The starting design is a 63-residue minibinder that lays two helices against a YbjN domain-containing protein from a Geodermatophilaceae bacterium.

Target sequence: MTDPRAVVQAALSEVTDAPLVTDEEGDQTFVVDGVPAFIQHGRLGADVNLLTLTCLAASGQPLSPALDRWVHERNAAMLLGGIVLLTGPEATADVLVRYCLPSDSLDAARLRSVLLPVIAAASDVRRELVAWQAERI

Starting design: EEEEEEEEEEEEFEAFLRRFADAGYEQLRARGKDEEEIEEILREDLSDLYEHRDVFFRIRRLQ

The binder's first helix covers the target's loop and strand around Asp17, Pro19 and Val21. The second crosses strands bearing the target's Val31, Phe38 and Leu56, with salt bridges to its Asp23 and Asp94. All structures and binding effects here come from computation, not measurement. Each trial mutates the reference, meaning the best binder so far.

## Trial 1: position 52

The mutation is histidine 52 to leucine, in the second helix. The histidine rests against the target's Pro36 and Leu56 and hydrogen-bonds to its Ser59. Predicted affinity increases greatly, and this becomes the reference. Leucine keeps both nonpolar contacts, while binder Glu51 takes over the hydrogen bond and pairs with target Arg126. A hydrophobic side chain probably suits this patch better.

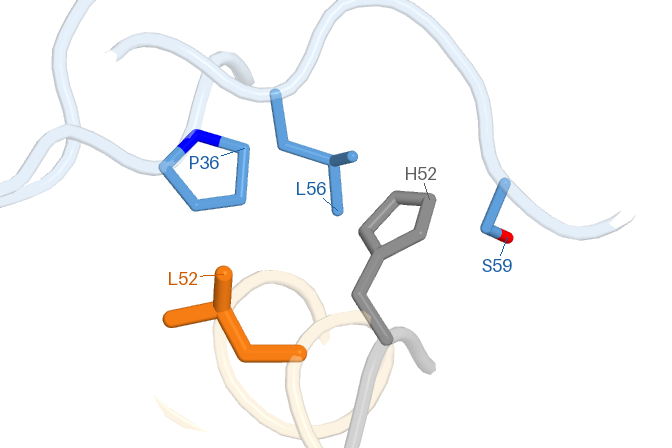
Histidine 52 to leucine, with the old side chain gray, the new one orange, and target Pro36, Leu56 and Ser59 blue. Each close-up shows one of several predicted models, with close polar atoms joined by dashes; the text follows the consensus of the predictions, so the two can differ.

## Trial 2: position 59

Changing isoleucine 59 to leucine reshapes a side chain touching target Phe38, Thr54 and Leu96. Computed binding goes down sharply. Of the three, leucine reaches only Phe38, suggesting that isoleucine's branching fits these strands better.

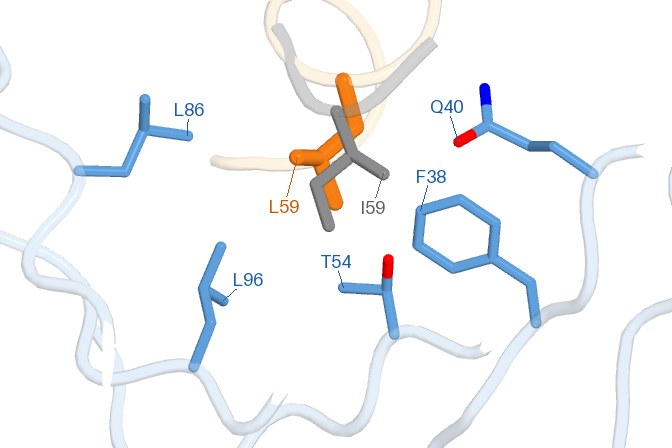
Isoleucine 59 to leucine, near target Phe38, Thr54 and Leu96.

## Trial 3: positions 51 and 59

Isoleucine 59 to leucine returns alongside glutamate 51 to proline. The glutamate contacts target Leu56, Ser59 and Arg126. The design is predicted to bind far more weakly. Proline loses the polar contacts, and leucine again misses target Leu96. Lacking a backbone amide hydrogen, proline may also disturb the helix.

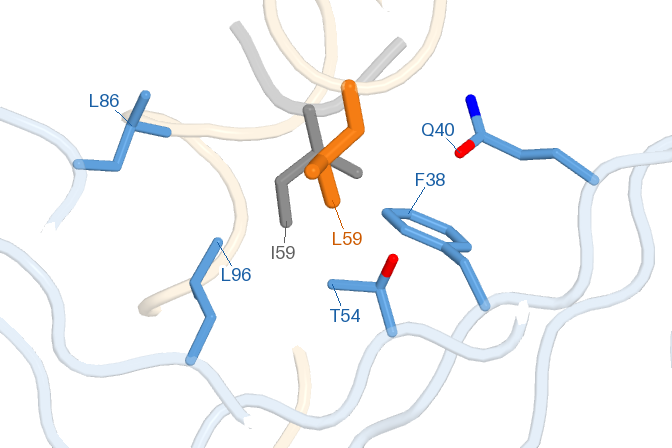
Isoleucine 59 to leucine, with target Phe38, Thr54 and Leu96.

## Trial 4: positions 49 and 62

This trial combines leucine 49 to phenylalanine with leucine 62 to methionine. The first leucine touches target Val31, the second target Leu86 and Arg98. Predicted affinity decreases steeply. The binder cannot be placed reliably, so there are no contacts to explain why.

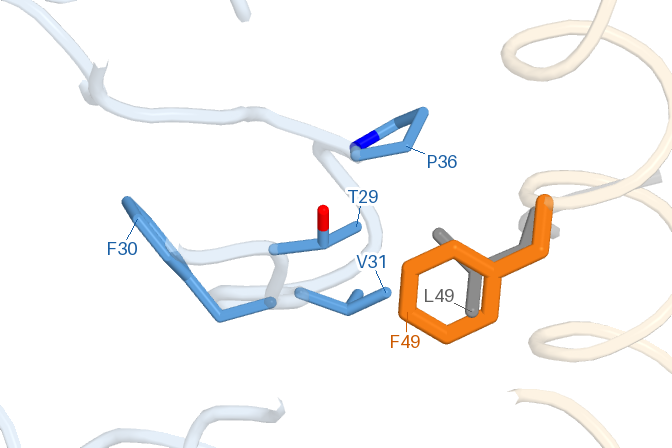
Leucine 49 to phenylalanine, near target Thr29, Val31 and Pro36.

## Trial 5: positions 45 and 51

The mutations are aspartate 45 to valine, beside target Val31, and glutamate 51 to tryptophan, replacing the partner of target Ser59 and Arg126. Together they are expected to reduce affinity. Valine retains the Val31 contact, but tryptophan only grazes target Leu56. Losing the hydrogen bonds and salt bridge may contribute.

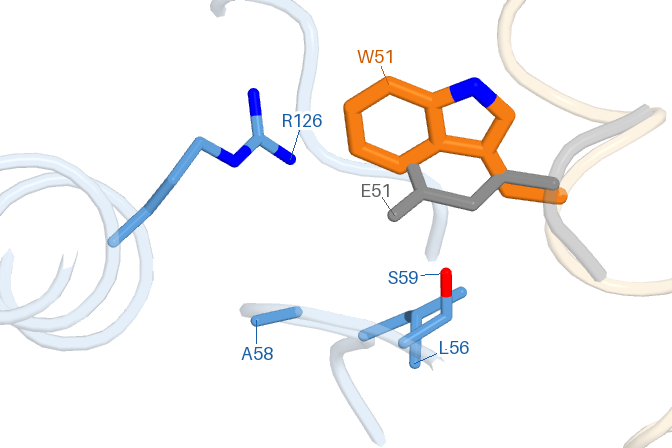
Glutamate 51 to tryptophan, near target Leu56, Ser59 and Arg126.

## Trial 6: positions 51 and 55

Glutamate 51 to aspartate shortens that same polar residue, while valine 55 to leucine enlarges one lying against target Leu56 and Asp94. Computed binding goes down substantially. Aspartate seems too short to keep glutamate's bonds. Leucine adds a contact with target Leu86, but binder Arg58 loses its salt bridge to target Asp94.

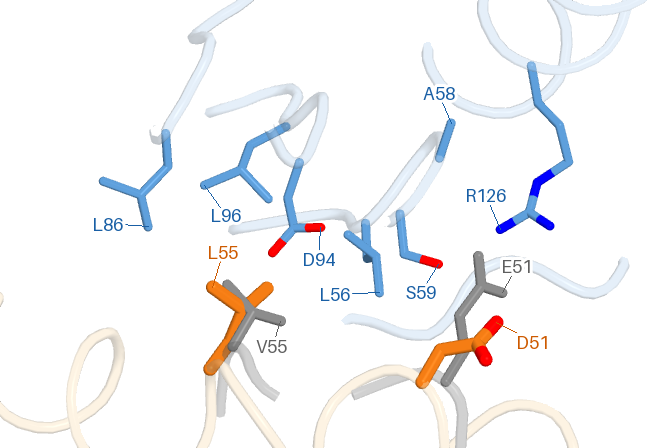
Valine 55 to leucine and glutamate 51 to aspartate, with target Leu56, Ser59, Asp94 and Arg126.

## Trial 7: positions 48 and 59

Aspartate 48 to glutamate, next to target Val31 and Gly34, accompanies isoleucine 59 to serine, over target Phe38, Thr54 and Leu96. The pair is predicted to weaken binding greatly. Glutamate gains a salt bridge to target Arg126, but serine keeps only Phe38. The lost nonpolar packing plausibly outweighs the gain.

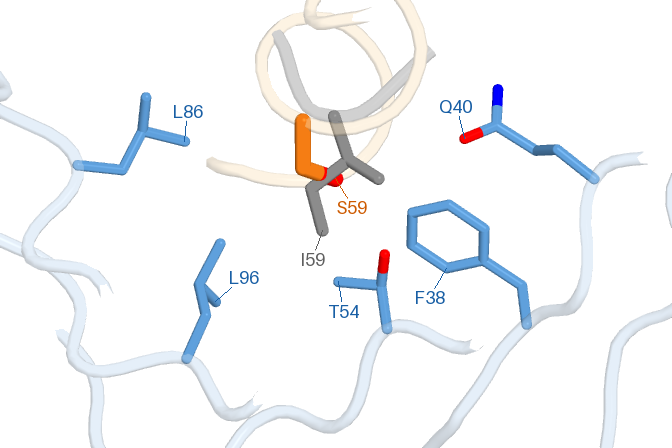
Isoleucine 59 to serine, near target Phe38, Thr54 and Leu96.

## Trial 8: positions 20 and 56

Both helices change: phenylalanine 20 to tyrosine and phenylalanine 56 to lysine. The first ring touches target Pro19, Val21 and Thr29, the second target Phe38. The design is predicted to bind more tightly, and both mutations enter the reference.

The binder shifts, setting tyrosine against target Ala18 and Val21. Lysine still touches Phe38, adding a salt bridge to target Asp23 and a hydrogen bond to Thr29. Its long chain and charged tip may suit this boundary between nonpolar and acidic surface, though neither mutation is tested alone.

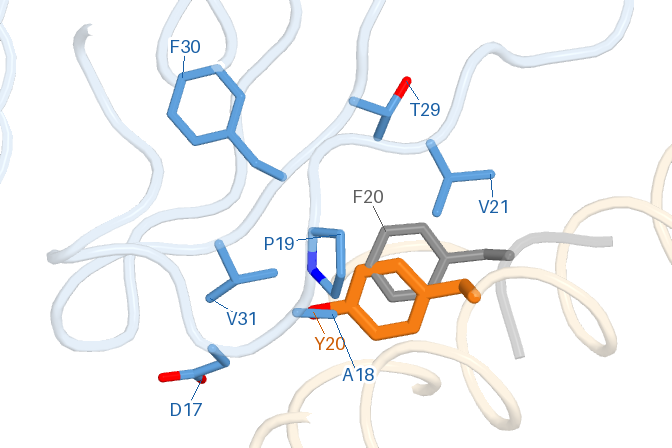
Phenylalanine 20 to tyrosine, near target Ala18, Pro19, Val21 and Thr29.

## Trial 9: position 48

Aspartate 48 to leucine removes a charge beside target Pro36. Predicted affinity is essentially unchanged, and the reference stands. Leucine touches target Gly34 and Pro36, suggesting that the charge is dispensable here.

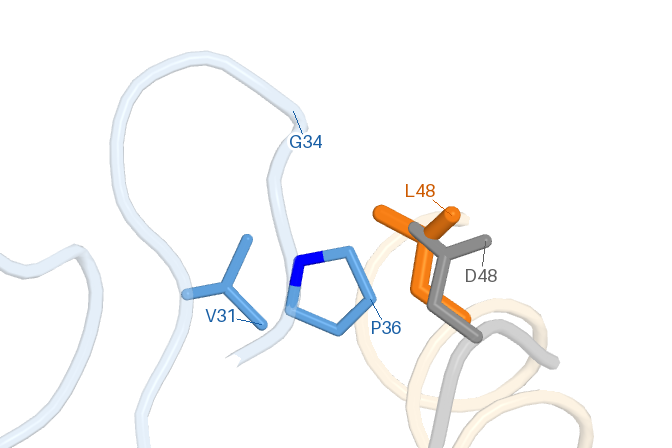
Aspartate 48 to leucine, near target Val31, Gly34 and Pro36.

## Trial 10: positions 45 and 56

Aspartate 45 to alanine comes with lysine 56 to arginine. The aspartate touches target Asp17 and Val31, the lysine target Asp23, Thr29 and Phe38. Computed binding goes down markedly. Arginine keeps only the Asp23 salt bridge, and alanine hardly reaches the target. Reduced packing at either site could be responsible.

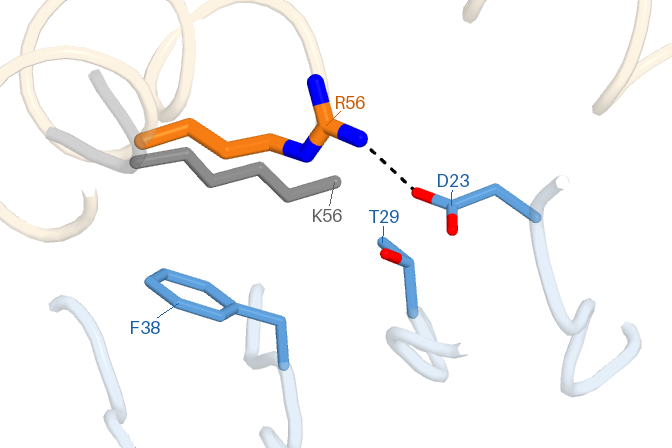
Lysine 56 to arginine, near target Asp23, Thr29 and Phe38.

## Trial 11: position 45

Aspartate 45 to alanine is now tried alone, removing a negative charge close to target Asp17. This is expected to reduce affinity greatly. Alanine only brushes target Ala18 and Val31, and binder Arg19 loses its hold on target Val21 and Thr22. Despite the like charges, aspartate may help seat the binder.

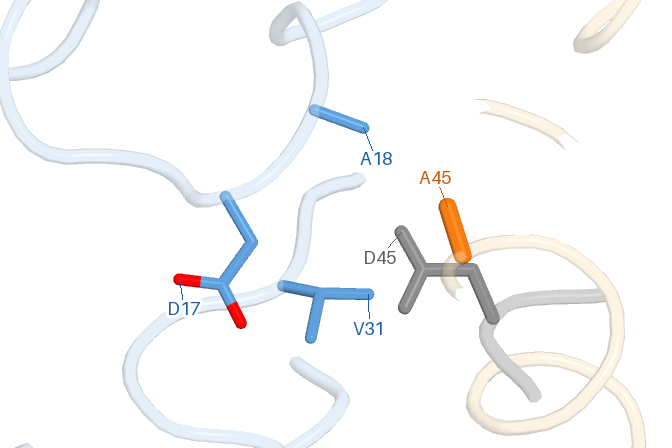
Aspartate 45 to alanine, near target Asp17, Ala18 and Val31.

## Trial 12: positions 45 and 55

Aspartate 45 to asparagine neutralizes the same site, and valine 55 to tryptophan adds bulk against target Leu56, Asp94 and Leu96. Predicted affinity decreases sharply. Tryptophan additionally reaches target Phe38 and Thr54, while asparagine keeps only target Val31. Contacts along the first helix rearrange, so altered seating may outweigh the extra packing.

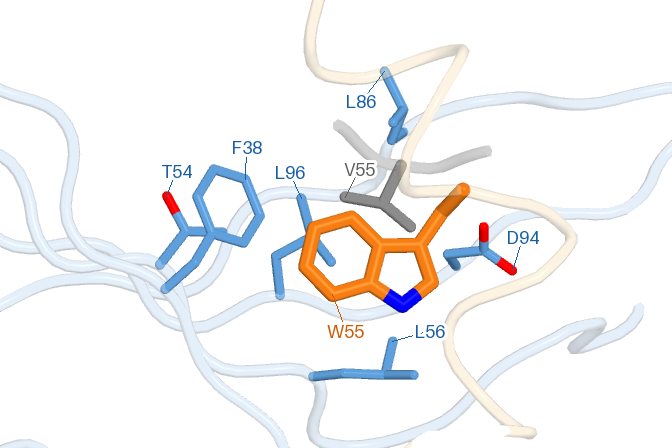
Valine 55 to tryptophan, near target Phe38, Thr54, Leu56 and Asp94.

## Trial 13: position 27

The mutation is glutamine 27 to valine. This first-helix glutamine hydrogen-bonds to the target's backbone at Thr16 and Asp17 and touches its Ala18 and Pro19. Computed binding goes down. Valine retains only Pro19, and its inability to make side-chain hydrogen bonds is the likely cost.

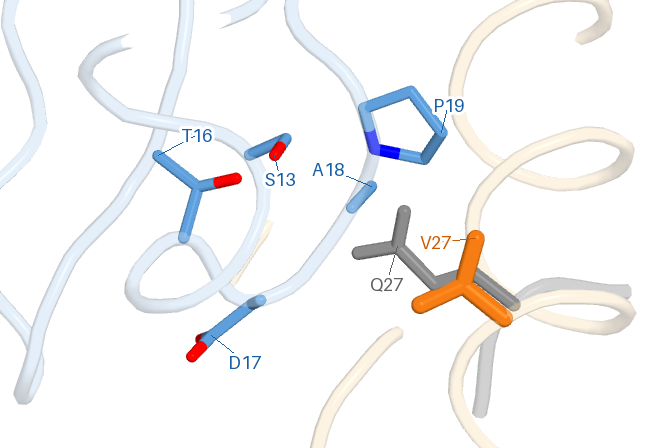
Glutamine 27 to valine, near target Thr16, Asp17 and Pro19.

## Trial 14: positions 19 and 49

Arginine 19 to methionine is paired with leucine 49 to valine. The arginine contacts target Val21 and the backbone of Thr22, while the leucine skims target Thr29 and Val31. The design is predicted to bind much more weakly. Methionine meets target Asp23 instead, and valine touches Thr29. The lost backbone hydrogen bond may be part of the cause.

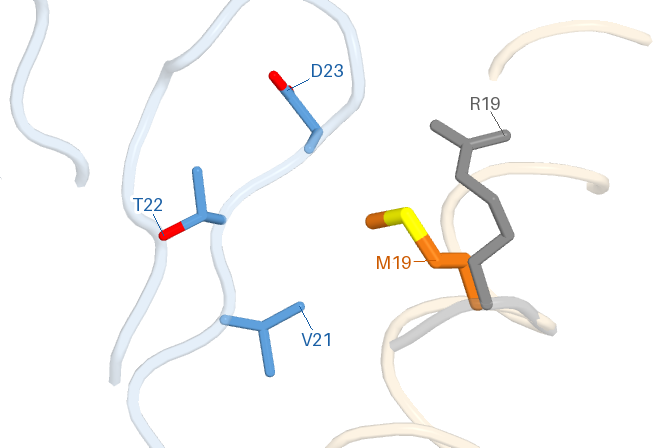
Arginine 19 to methionine near target Val21, Thr22 and Asp23, with the old binder overlaid on the new pose.

## Trial 15: positions 23 and 55

The mutations are alanine 23 to valine, beside target Pro19, and valine 55 to serine, against target Leu56, Asp94 and Leu96. They are predicted to strengthen binding, and both join the reference. The new valine meets target Val21, and serine hydrogen-bonds to Asp94. Either the nonpolar or the polar match could account for the gain.

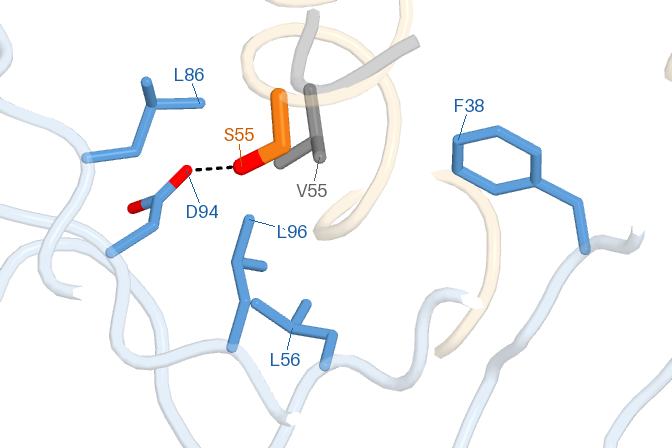
Valine 55 to serine, near target Leu56, Asp94 and Leu96.

## Trial 16: positions 9 and 51

Glutamate 9 to methionine changes a residue with no lasting target contact, while glutamate 51 to proline replaces one bonded to target Ser59. Predicted affinity decreases greatly. Methionine stays off the interface, and proline loses the hydrogen bond. Proline seems the likelier cause, although it is not isolated.

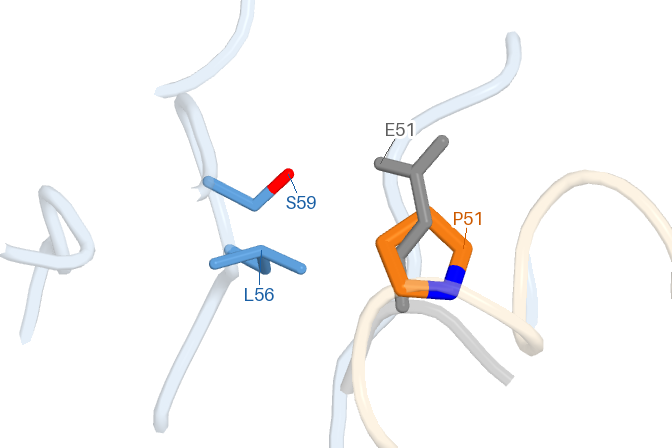
Glutamate 51 to proline, near target Leu56 and Ser59.

## Trial 17: positions 48 and 51

Glutamate 51 to proline now accompanies aspartate 48 to leucine, at a site touching target Val31 and Pro36. The combination is expected to reduce affinity. Leucine lies against target Gly34 and Pro36, while proline makes only glancing contacts. Since this leucine was neutral in an earlier reference, suspicion again falls on proline.

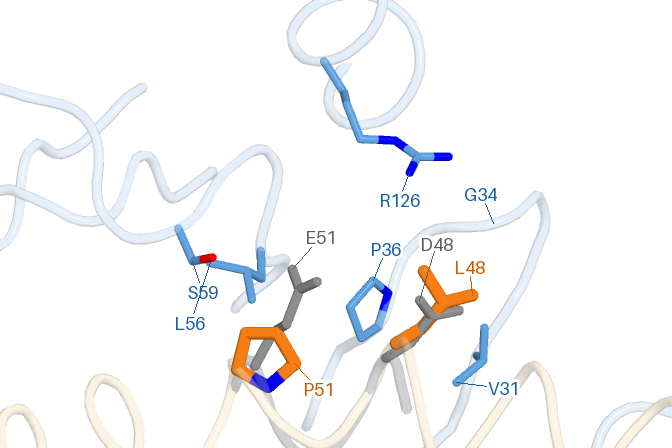
Aspartate 48 to leucine and glutamate 51 to proline, with target Gly34, Pro36, Leu56 and Ser59.

## Trial 18: position 29

Arginine 29 to lysine alters a first-helix residue that makes no consistent contact with the target. Computed binding goes down. Lysine makes none either, so the contacts leave this result unexplained.

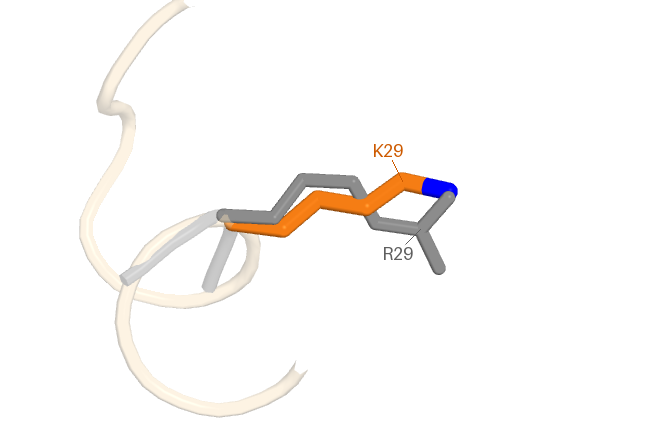
Arginine 29 to lysine, with no target residue close enough to draw.

## Trial 19: positions 56 and 59

Lysine 56 to glutamate reverses a charge paired with target Asp23 and Asp27, and isoleucine 59 to valine trims a side chain touching target Leu86. The design is predicted to bind far more weakly. The binder shifts, leaving glutamate by target Leu86 and Gly88 and valine without a stable partner. Repulsion from the two aspartates may drive the move.

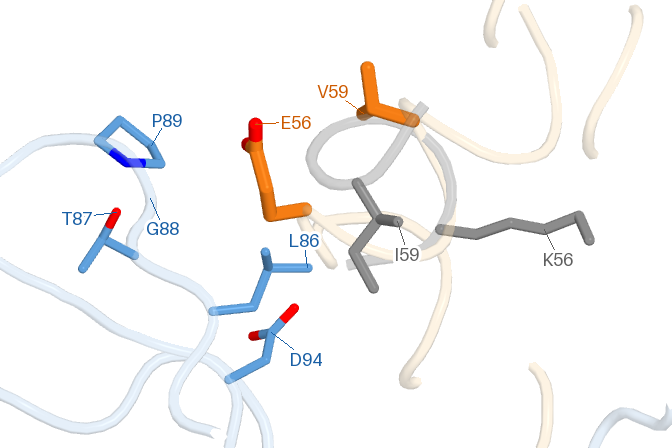
Lysine 56 to glutamate and isoleucine 59 to valine near target Leu86, Gly88 and Asp94, with the old binder overlaid on the new pose.

## The resulting design

The best design is the reference from trial 15: EEEEEEEEEEEEFEAFLRRYADVGYEQLRARGKDEEEIEEILREDLSDLYELRDSKFRIRRLQ

It carries Tyr20, Val23, Leu52, Ser55 and Lys56. Its interface is modelled with confidence, and it is predicted to bind far more tightly than the starting design.

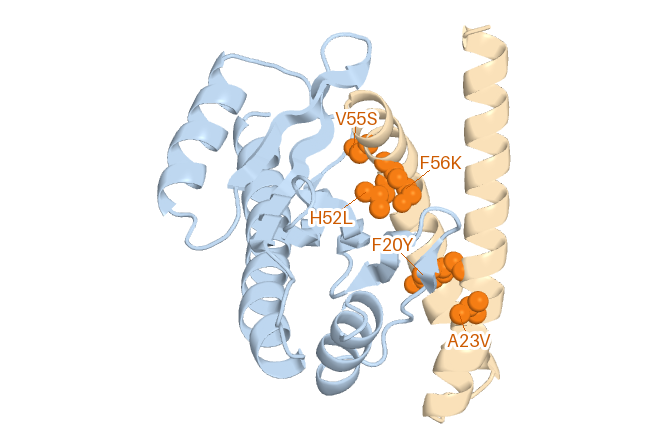
The final complex, with the target pale blue, the binder pale orange and side chains that differ from the start as orange spheres.

On the binder's second helix, the predictions most clearly favor leucine at 52, against the target's nonpolar Pro36, Phe38 and Leu56. They also favor keeping isoleucine at 59 and aspartate at 45. Paired mutations give less direct support for polar neighbors: glutamate at 51 for target Ser59, serine at 55 for target Asp94, and lysine at 56 for target Asp23 and Asp27.

On the first helix, they favor hydrogen bonds to the target's backbone from binder Gln27 and probably Arg19. Binder Tyr20 and Val23 cover target Val21, though each arrives with another mutation.

The predictions argue against reshaping or shrinking position 59 and against alanine at 45. With less certainty, they also disfavor proline at 51, extra bulk at 55 and a negative charge at 56.